A nanobody against the Mth938-like domain-containing protein from Profftella

An aspartate sits at the end of a helix in the Mth938-like domain-containing protein from Profftella, a negative charge beside a run of leucine, isoleucine and valine side chains. That surface was the site for a nanobody of 116 residues. Every structure and outcome that follows was computed, so each is a plausible prediction that no experiment has checked.

The target, possibly one domain of a longer protein, was: MELKKIINTKHQTIVAYTNYGVKFRNGIFYTKSFLVSPEIDPIFWSINKYNFLTKKDFIHISKFNPSVVILGTGNIQHFIHPKLTYILTQKNIGIECMNNQAACRTYNILVSDDIKAMLALILD

The starting nanobody was: QVQLVESGGGLVRTGGSLRLSCAASGSVYGYLRFKWYRQAPGLQREWIATIDNRGNTKYASSVEGRFTGSRENEETVYLYLNNLEPEDTAVYYCEVFVLSTLGYYWGQGTQVTVSS

In silico complex, binder last:
């Protein structure tokens, strides 16, 4: 029993969420939407509102091949039409939509358990 | 609100094989990943396998090559125990993380006893 305890010290996790932005464990603060996973640093994401999402966004996300996508849709949770996300379903990539605070918390939990999660966070 | 039931344990001779199963039920969704643990008498609970929602697996070094995990469906996973040794005698537990509740749920365990 050793891999479980080591994982928490290696992963870039979120230490603060505000309506204005997100602070990571390395001290960097992001005020624009981003994609992040345990294997990559945050990548700028040009979407600033949930209703601007397209199939192209989810095709792009699918290329990172995560086990699950946690989509933070802003201060409140918004529903995403299955037509937009069907590429993820076809690849057996899970997707869950929630408000940003819940998304950040959920992402931290998943990476602490060595789950290959991707956080897609929409900040406006 | 989530129940996990392990089954398939029993008495087996050294070198034998068993298949354990873990079945989850409840009014929830997102059974995101399962873990198998075991606890031998007088020892601490030991992680032995992880099976994610895509069927990817990881194993503790103590069982790698002998144990194989697989995912039947969203609610059910198996652990195939091969080339069993007396040291594998333990209660085997299943744990699941459920995304819709953000919760961890455990079964009551199934006993595996390996005789020489």
């Amino acid at each position: 029993m050793e891999l479980k305890k080591i994982i928490n010290t290696k992963h870039q996790t979120i230490v603060a969420y505000t309506n204005y932005g997100v602070k990571f464990r390395n001290g960097i603060f992001y005020t624009k939407s981003f994609l992040v996973s345990p294997e990559i640093d945050p990548i700028f994401w040009s979407i600033n509102k949930y209703n601007f999402l397209t199939k192209k966004d989810f095709i792009h996300i699918s290329k990172f091949n995560p086990s699950v996508v946690i989509l933070g849709t802003g201060n409140i949770q918004h529903f995403i039409h299955p037509k937009l996300t069907y590429i993820l379903t076809q690849k057996n990539i899970g997707i869950e939509c929630m408000n940003n605070q819940a998304a950040c918390r959920t992402y931290n939990i998943l990476v602490s358990d060595d789950i290959k999660a991707m956080l897609a966070l929409i900040l406006d | 609100q989530v129940q996990l039931v392990e089954s398939g344990g029993g008495l087996v001779r050294t070198g034998g094989s068993l298949r354990l199963s873990c079945a989850a039920s409840g009014s929830v969704y997102g059974y995101l990943r399962f873990k198998w643990y075991r606890q031998a008498p007088g020892l601490q609970r030991e992680w032995i396998a992880t099976i994610d929602n895509r069927g990817n697996t990881k194993y503790a070094s103590s069982v790698e090559g002998r144990f194989t995990g697989s995912r039947e469906n969203e609610e059910t996973v198996y652990l195939y125990l091969n080339n069993l040794e007396p040291e594998d005698t333990a209660v085997y537990y299943c744990e699941v993380f459920v995304l819709s509740t953000l919760g961890y749920y455990w079964g009551q365990g199934t006993q595996v006893t390996v005789s020489s």

Numbering runs sequentially along each chain, with no antibody scheme, which makes the target's aspartate D113. The starting nanobody had no reliable pose. In each round, a script made substitutions in the running best, and the variant was compared with it.

Round 1 made R54A in CDR2, and the predicted effect was negative. A long, positive side chain shrank to a methyl group, but neither version could be placed with confidence, so no contact explained the result.

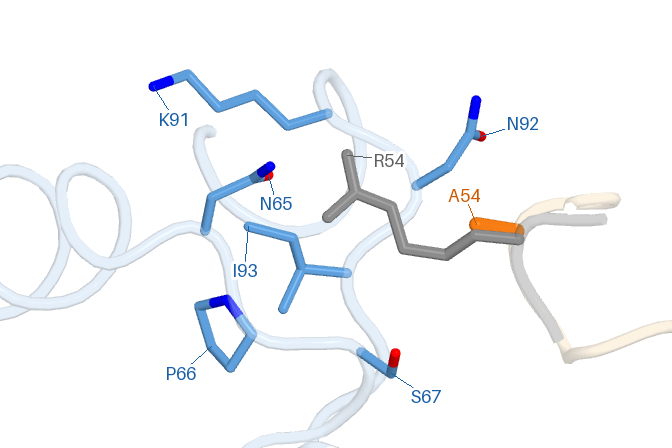
R54A near target N65, K91, N92 and I93, with the old side chain gray, the new one orange and target residues blue. The close-ups each come from a single predicted structure, whose polar contacts are dashed; the text counts only contacts that most of the models share.

Round 2 paired K35R in CDR1 with N53Y in CDR2, which was expected to reduce affinity. One substitution kept a positive charge, and the other put an aromatic ring in place of a small amide. With the pose still uncertain, the starting design stayed.

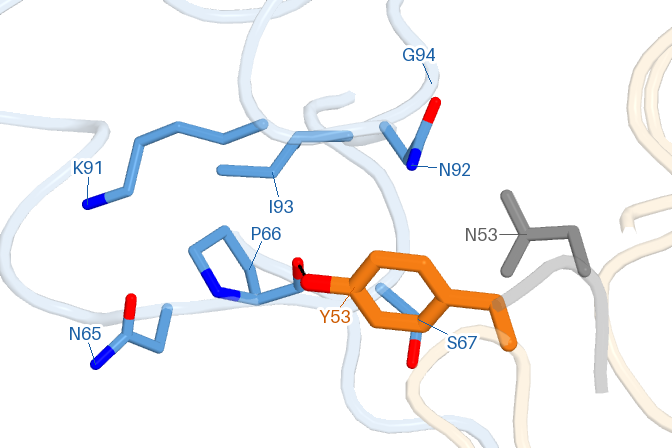
N53Y near target S67, N92 and G94.

In round 3, Y104K in CDR3 was predicted to improve binding greatly. The tyrosine version had no dependable pose, whereas the lysine lay against target D113 and formed a salt bridge with it. A positive charge opposite the aspartate probably helped fix the nanobody in place. This became the running best.

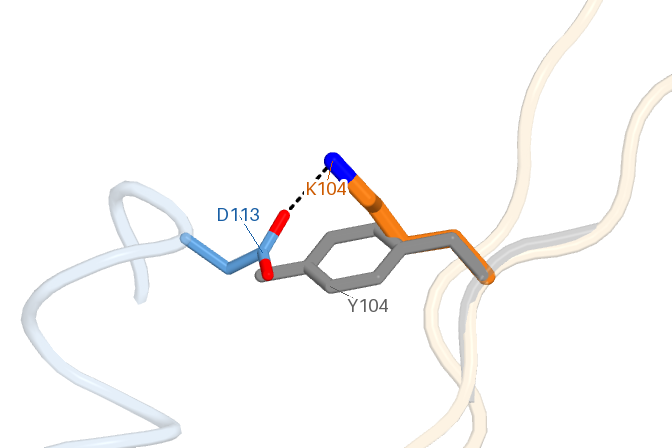
Y104K and target D113, with the old binder laid onto the new pose.

Round 4 brought Y29L in CDR1, and the predicted effect was neutral. The tyrosine had rested on target E96 and hydrogen-bonded to it. The leucine made no lasting contact, and the nanobody's F97 lost touch with target I109. Those contacts were apparently dispensable, but with nothing gained, Y29 stayed.

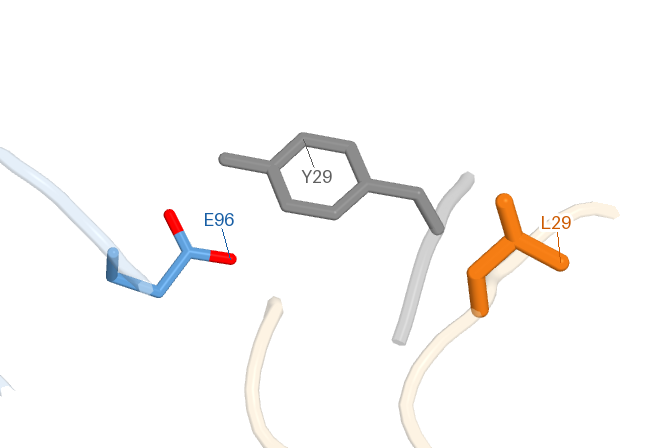
Y29L and target E96.

Round 5 combined D52S and R54W in CDR2, and the predicted effect was strongly negative. The nanobody's D52 had only grazed target S67. Its R54, though close to the like charge of target K91, had hydrogen-bonded to that residue's backbone and to N65, while lying against N65 and I93. The variant had no reliable pose. Losing the arginine was a likely cause, although D52S may have contributed.

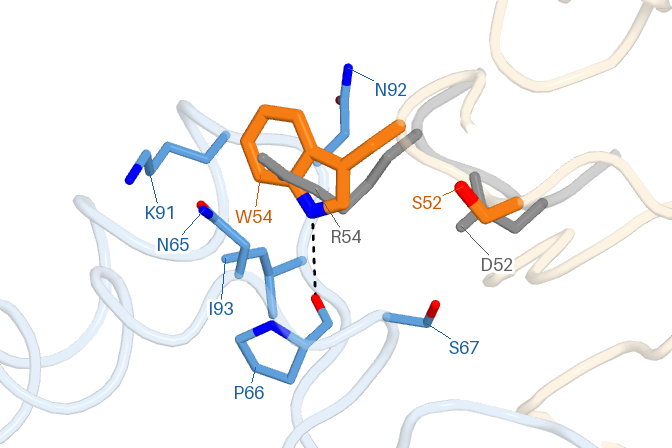
R54W and D52S near target N65, S67, K91 and I93.

R54N, alone in round 6, was predicted to impair binding. The asparagine hydrogen-bonded to target N92 but gave up the arginine's contacts with N65, K91 and I93. It was probably too short to span these loops, and the arginine was kept.

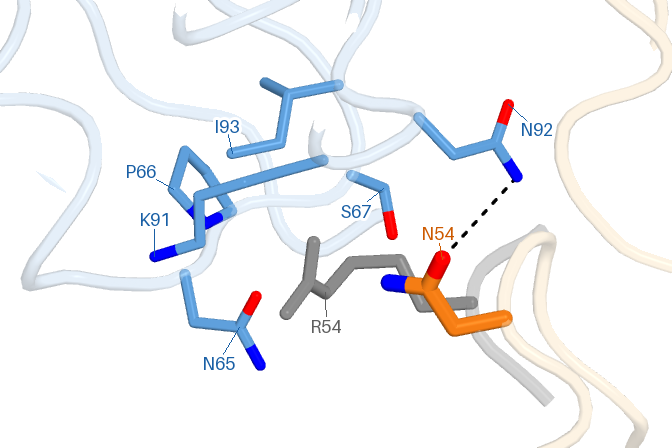
R54N among target N65, K91, N92 and I93.

Round 7 joined R33P in CDR1 to L102F in CDR3, a pair expected to reduce affinity sharply. The arginine had formed a salt bridge with target D113 and a hydrogen bond to its backbone. Proline could do neither and kept only the contact with target I115, although the nanobody's K35 picked up a bond to the D113 backbone. Phenylalanine touched target T106 as leucine had. The lost bridge was the likelier cause, though it was not tested separately.

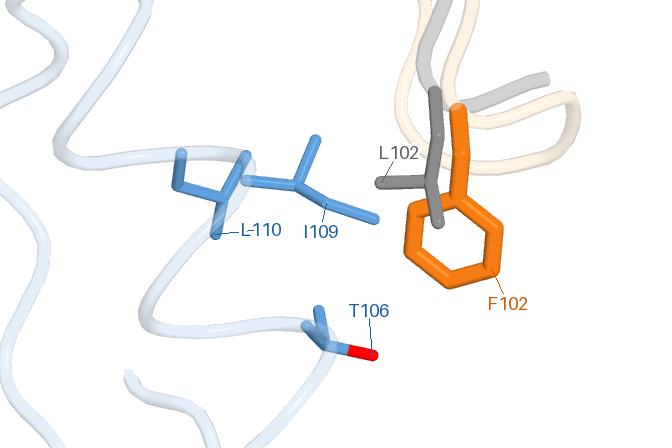
L102F near target T106, I109 and L110.

For L32I in CDR1 with E95Q in CDR3, in round 8, the predicted effect was positive. The isoleucine kept the leucine's contact with target I115 but lost V68. The glutamate had sat close to target D113, negative beside negative, and the neutral glutamine made no steady contact. Elsewhere, the nanobody's L102 gained target L110 while its F97 left target I109. Relief of repulsion was a plausible explanation, but the substitutions came together, and both entered the running best.

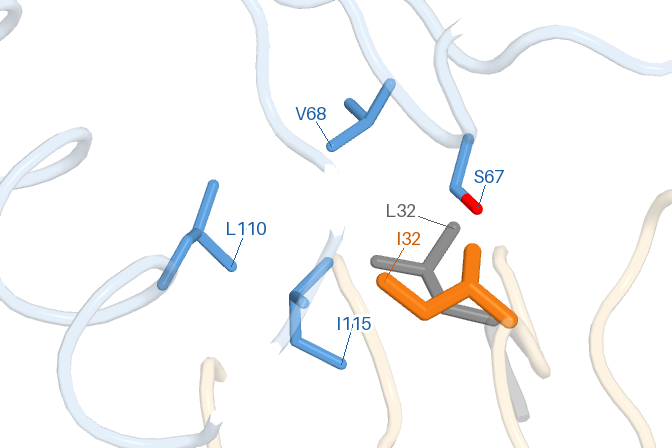
L32I near target V68 and I115.

Round 9 made L99Y and L102R in CDR3, which was predicted to impair binding severely. At 99, leucine had lain against target V68 and E96, whereas tyrosine touched I70, E96, T106 and L110. At 102, leucine had covered target T106, I109 and L110, whereas arginine merely brushed T106 and I109. The nanobody's R33 also lost its salt bridge to target D113. A charge probably suited this greasy helix face poorly, and the larger ring may have shifted the fit.

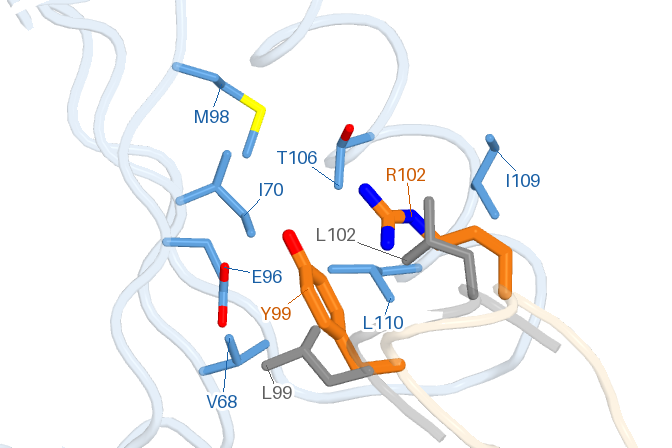
L99Y and L102R near target V68, I70, E96, T106, I109 and L110.

A large negative effect was predicted for round 10, which made F97H and L102N in CDR3. The phenylalanine had nestled against target L110, D113 and I115, and the leucine against T106, I109 and L110. With more polar side chains at both positions, the pose became uncertain, suggesting that this patch needed hydrophobic cover. The running best was unchanged.

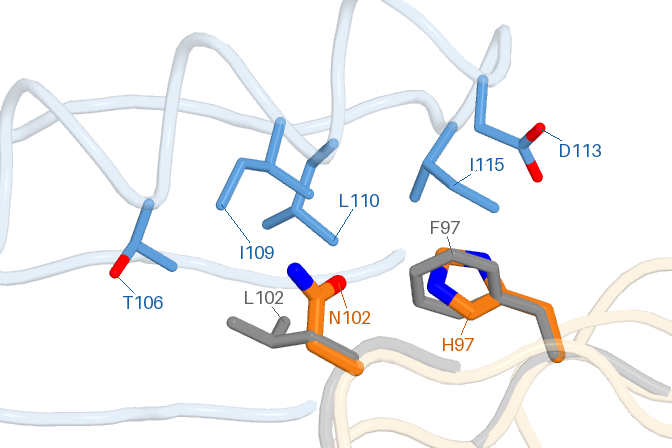
F97H and L102N, laid onto the earlier design's pose, near target T106, I109, L110, D113 and I115.

Round 11 introduced N56R in CDR2 and K104R in CDR3, and these were expected to enhance affinity. The asparagine had made no lasting contact, but R56 hydrogen-bonded to target S67 and the backbone of N65, despite the nearby positive charge of K116. R104 kept the lysine's salt bridge and packing with target D113, while the nanobody's R54 traded packing on target N65 for N92. The new hydrogen bonds were the most visible gain, though either substitution could have helped. Both were carried forward.

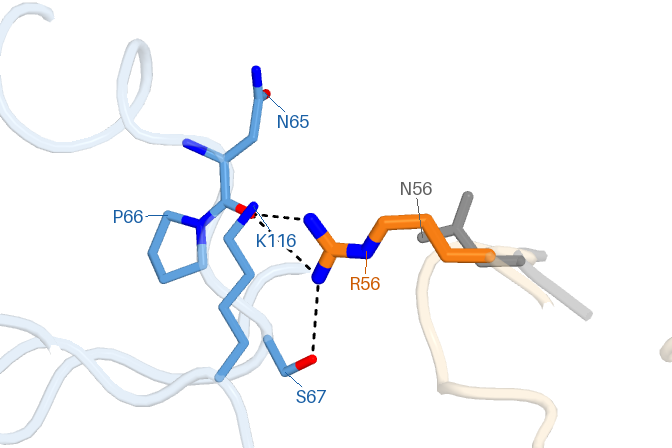
N56R near target N65, S67 and K116.

In round 12, R56K in CDR2 with F97V in CDR3 was expected to reduce affinity greatly. Lysine kept the charge but none of the arginine's hydrogen bonds. Valine touched target I115 but no longer reached L110 or D113. The nanobody's R54 slid from target K91 and I93 toward N65, P66 and S67, and its R104 stopped packing against target D113. Both replacements kept their chemical class, so size and shape seemed to matter too.

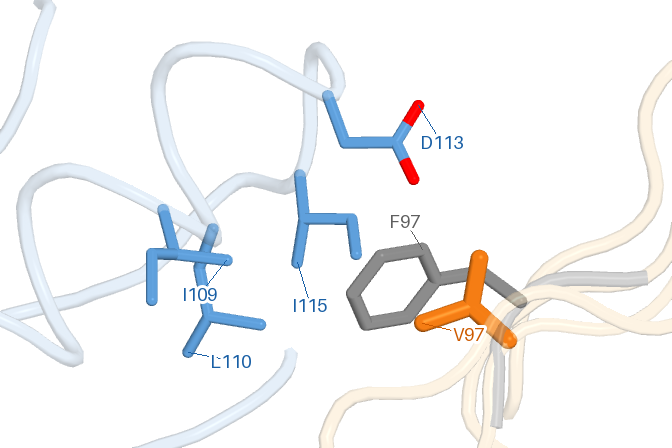
F97V near target L110, D113 and I115.

Round 13 made R54N and K58S in CDR2, with a negative predicted effect. The arginine had bonded to the backbone of target K91 and lain along K91, N92 and I93. The asparagine instead bonded to target N65 and the backbone of N65 and P66. Neither residue at 58 made steady contact. As in round 6, new hydrogen bonds apparently did not make up for the arginine's reach.

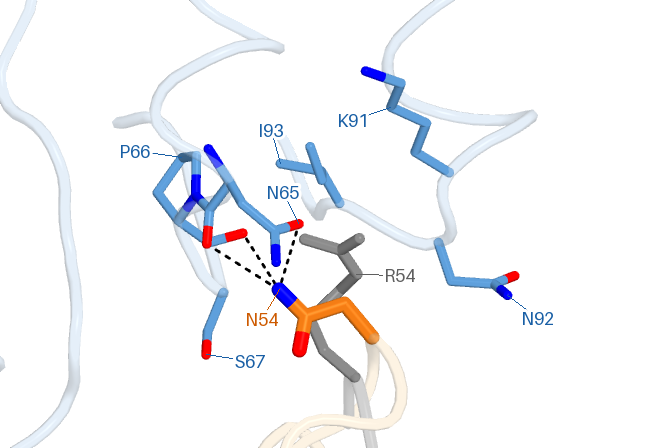
R54N among target N65, P66, K91, N92 and I93.

R56S, in round 14, was predicted to impair binding. The serine lost the bonds to target S67 and the N65 backbone, and renewed packing of the nanobody's R54 on target N65 did not compensate. This single substitution supported a role for R56 itself, which was retained.

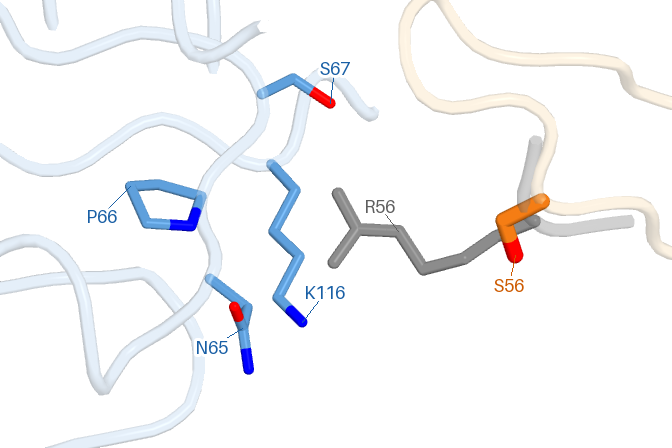
R56S near target N65, S67 and K116.

Round 15 paired Q95F with L99N in CDR3, and a steep fall in affinity was expected. The glutamine had no steady partner, but the leucine had rested on target V68, E96 and L110. The variant could not be placed reliably. A polar amide may have been unsuited to that largely hydrophobic spot, or the ring at 95 may have disturbed the loop.

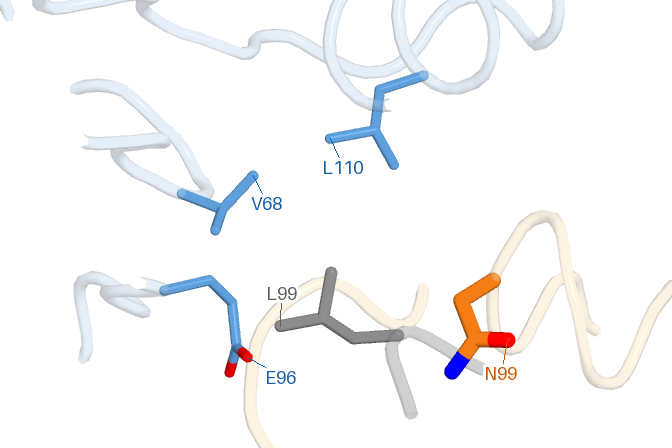
L99N, laid onto the earlier design's pose, near target V68, E96 and L110.

R33K in CDR1 and L102M in CDR3, in round 16, were predicted to impair binding markedly. The lysine bonded to the backbone of target D114 and touched I115, giving up the arginine's salt bridge and backbone bond to D113. Methionine kept the leucine's contacts with target T106 and I109 and added L110. The nanobody's L99 meanwhile lost target L110, and its R54 lost N92. As in round 7, the missing bridge was the leading suspect, but position 102 had again changed too.

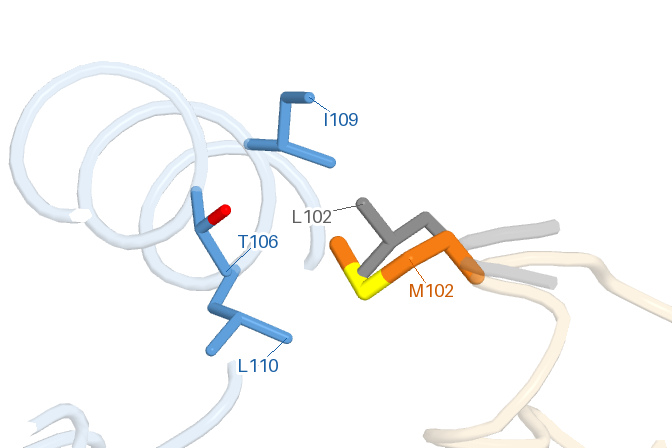
L102M near target T106, I109 and L110.

For Q95M and R104K in CDR3, in round 17, the predicted effect was negative. Neither residue at 95 held a target contact, and lysine bridged to and lay against target D113 just as arginine had. The contacts did not explain the difference, and the running best stood.

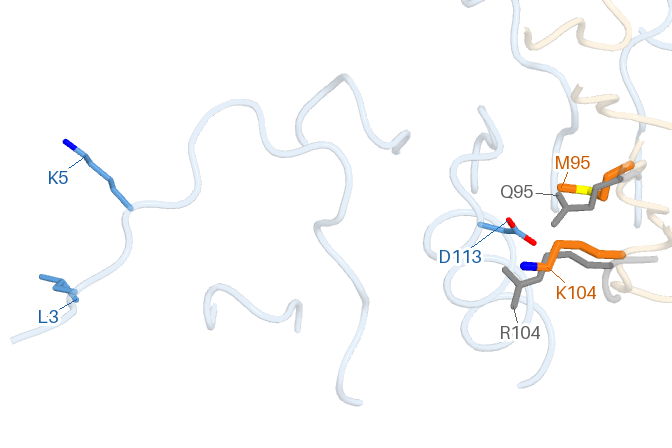
R104K and Q95M with target L3, K5 and D113.

Round 18 made R54S in CDR2, which was expected to reduce affinity. The serine made no lasting contact, forfeiting the backbone bond to target K91 and the packing along K91, N92 and I93. Once more, a short side chain seemed unable to do the arginine's job.

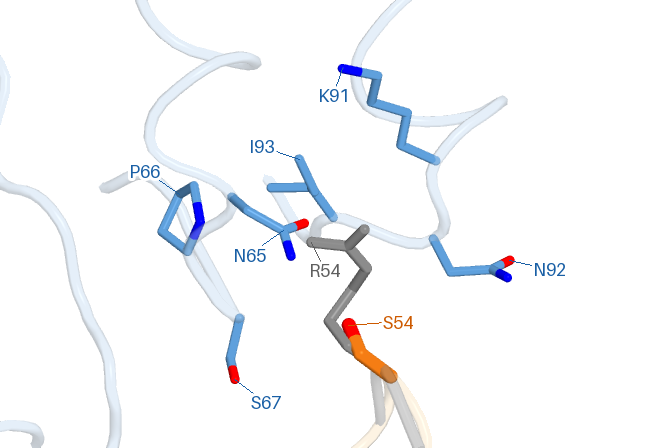
R54S near target K91, N92 and I93.

The best design overall came from round 11 and differed from the start by L32I, N56R, E95Q and Y104R. It had a confidently modelled interface and was predicted to bind far better than the starting nanobody.

Its sequence was: QVQLVESGGGLVRTGGSLRLSCAASGSVYGYIRFKWYRQAPGLQREWIATIDNRGRTKYASSVEGRFTGSRENEETVYLYLNNLEPEDTAVYYCQVFVLSTLGRYWGQGTQVTVSS

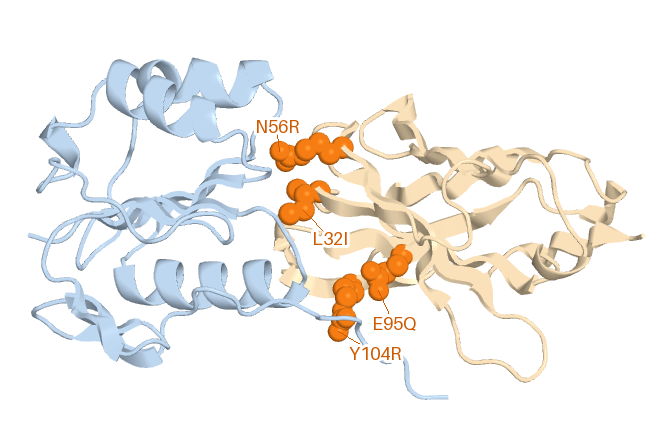
The whole final complex, with the target pale blue, the binder pale orange and side chains that differ from the start as orange spheres.

The predictions favored, above all, positive charge around target D113. The nanobody's R33 and R104 both formed salt bridges there. Lysine also served at 104, but at 33 it missed the aspartate. A neutral glutamine at nanobody position 95 avoided placing like charges together, although its benefit was never isolated.

Beside that charge, the predictions favored hydrophobic cover from CDR3: F97 on target L110 and I115, L99 on V68 and L110, and L102 on T106 and I109. Variants with polar, charged or differently sized residues here fared much worse, though each carried a pair of substitutions.

Along the target's loops, they favored long hydrogen-bond donors from CDR2, with R54 reaching target K91 to I93 and R56 reaching N65 and S67, even with target lysines nearby. The nanobody's N53 also bonded to target S67 and N92, while the bond from its Y29 to target E96 appeared optional. The changes to avoid were shortening the CDR2 arginines, putting polar groups on the hydrophobic patch, and giving up a salt bridge to target D113.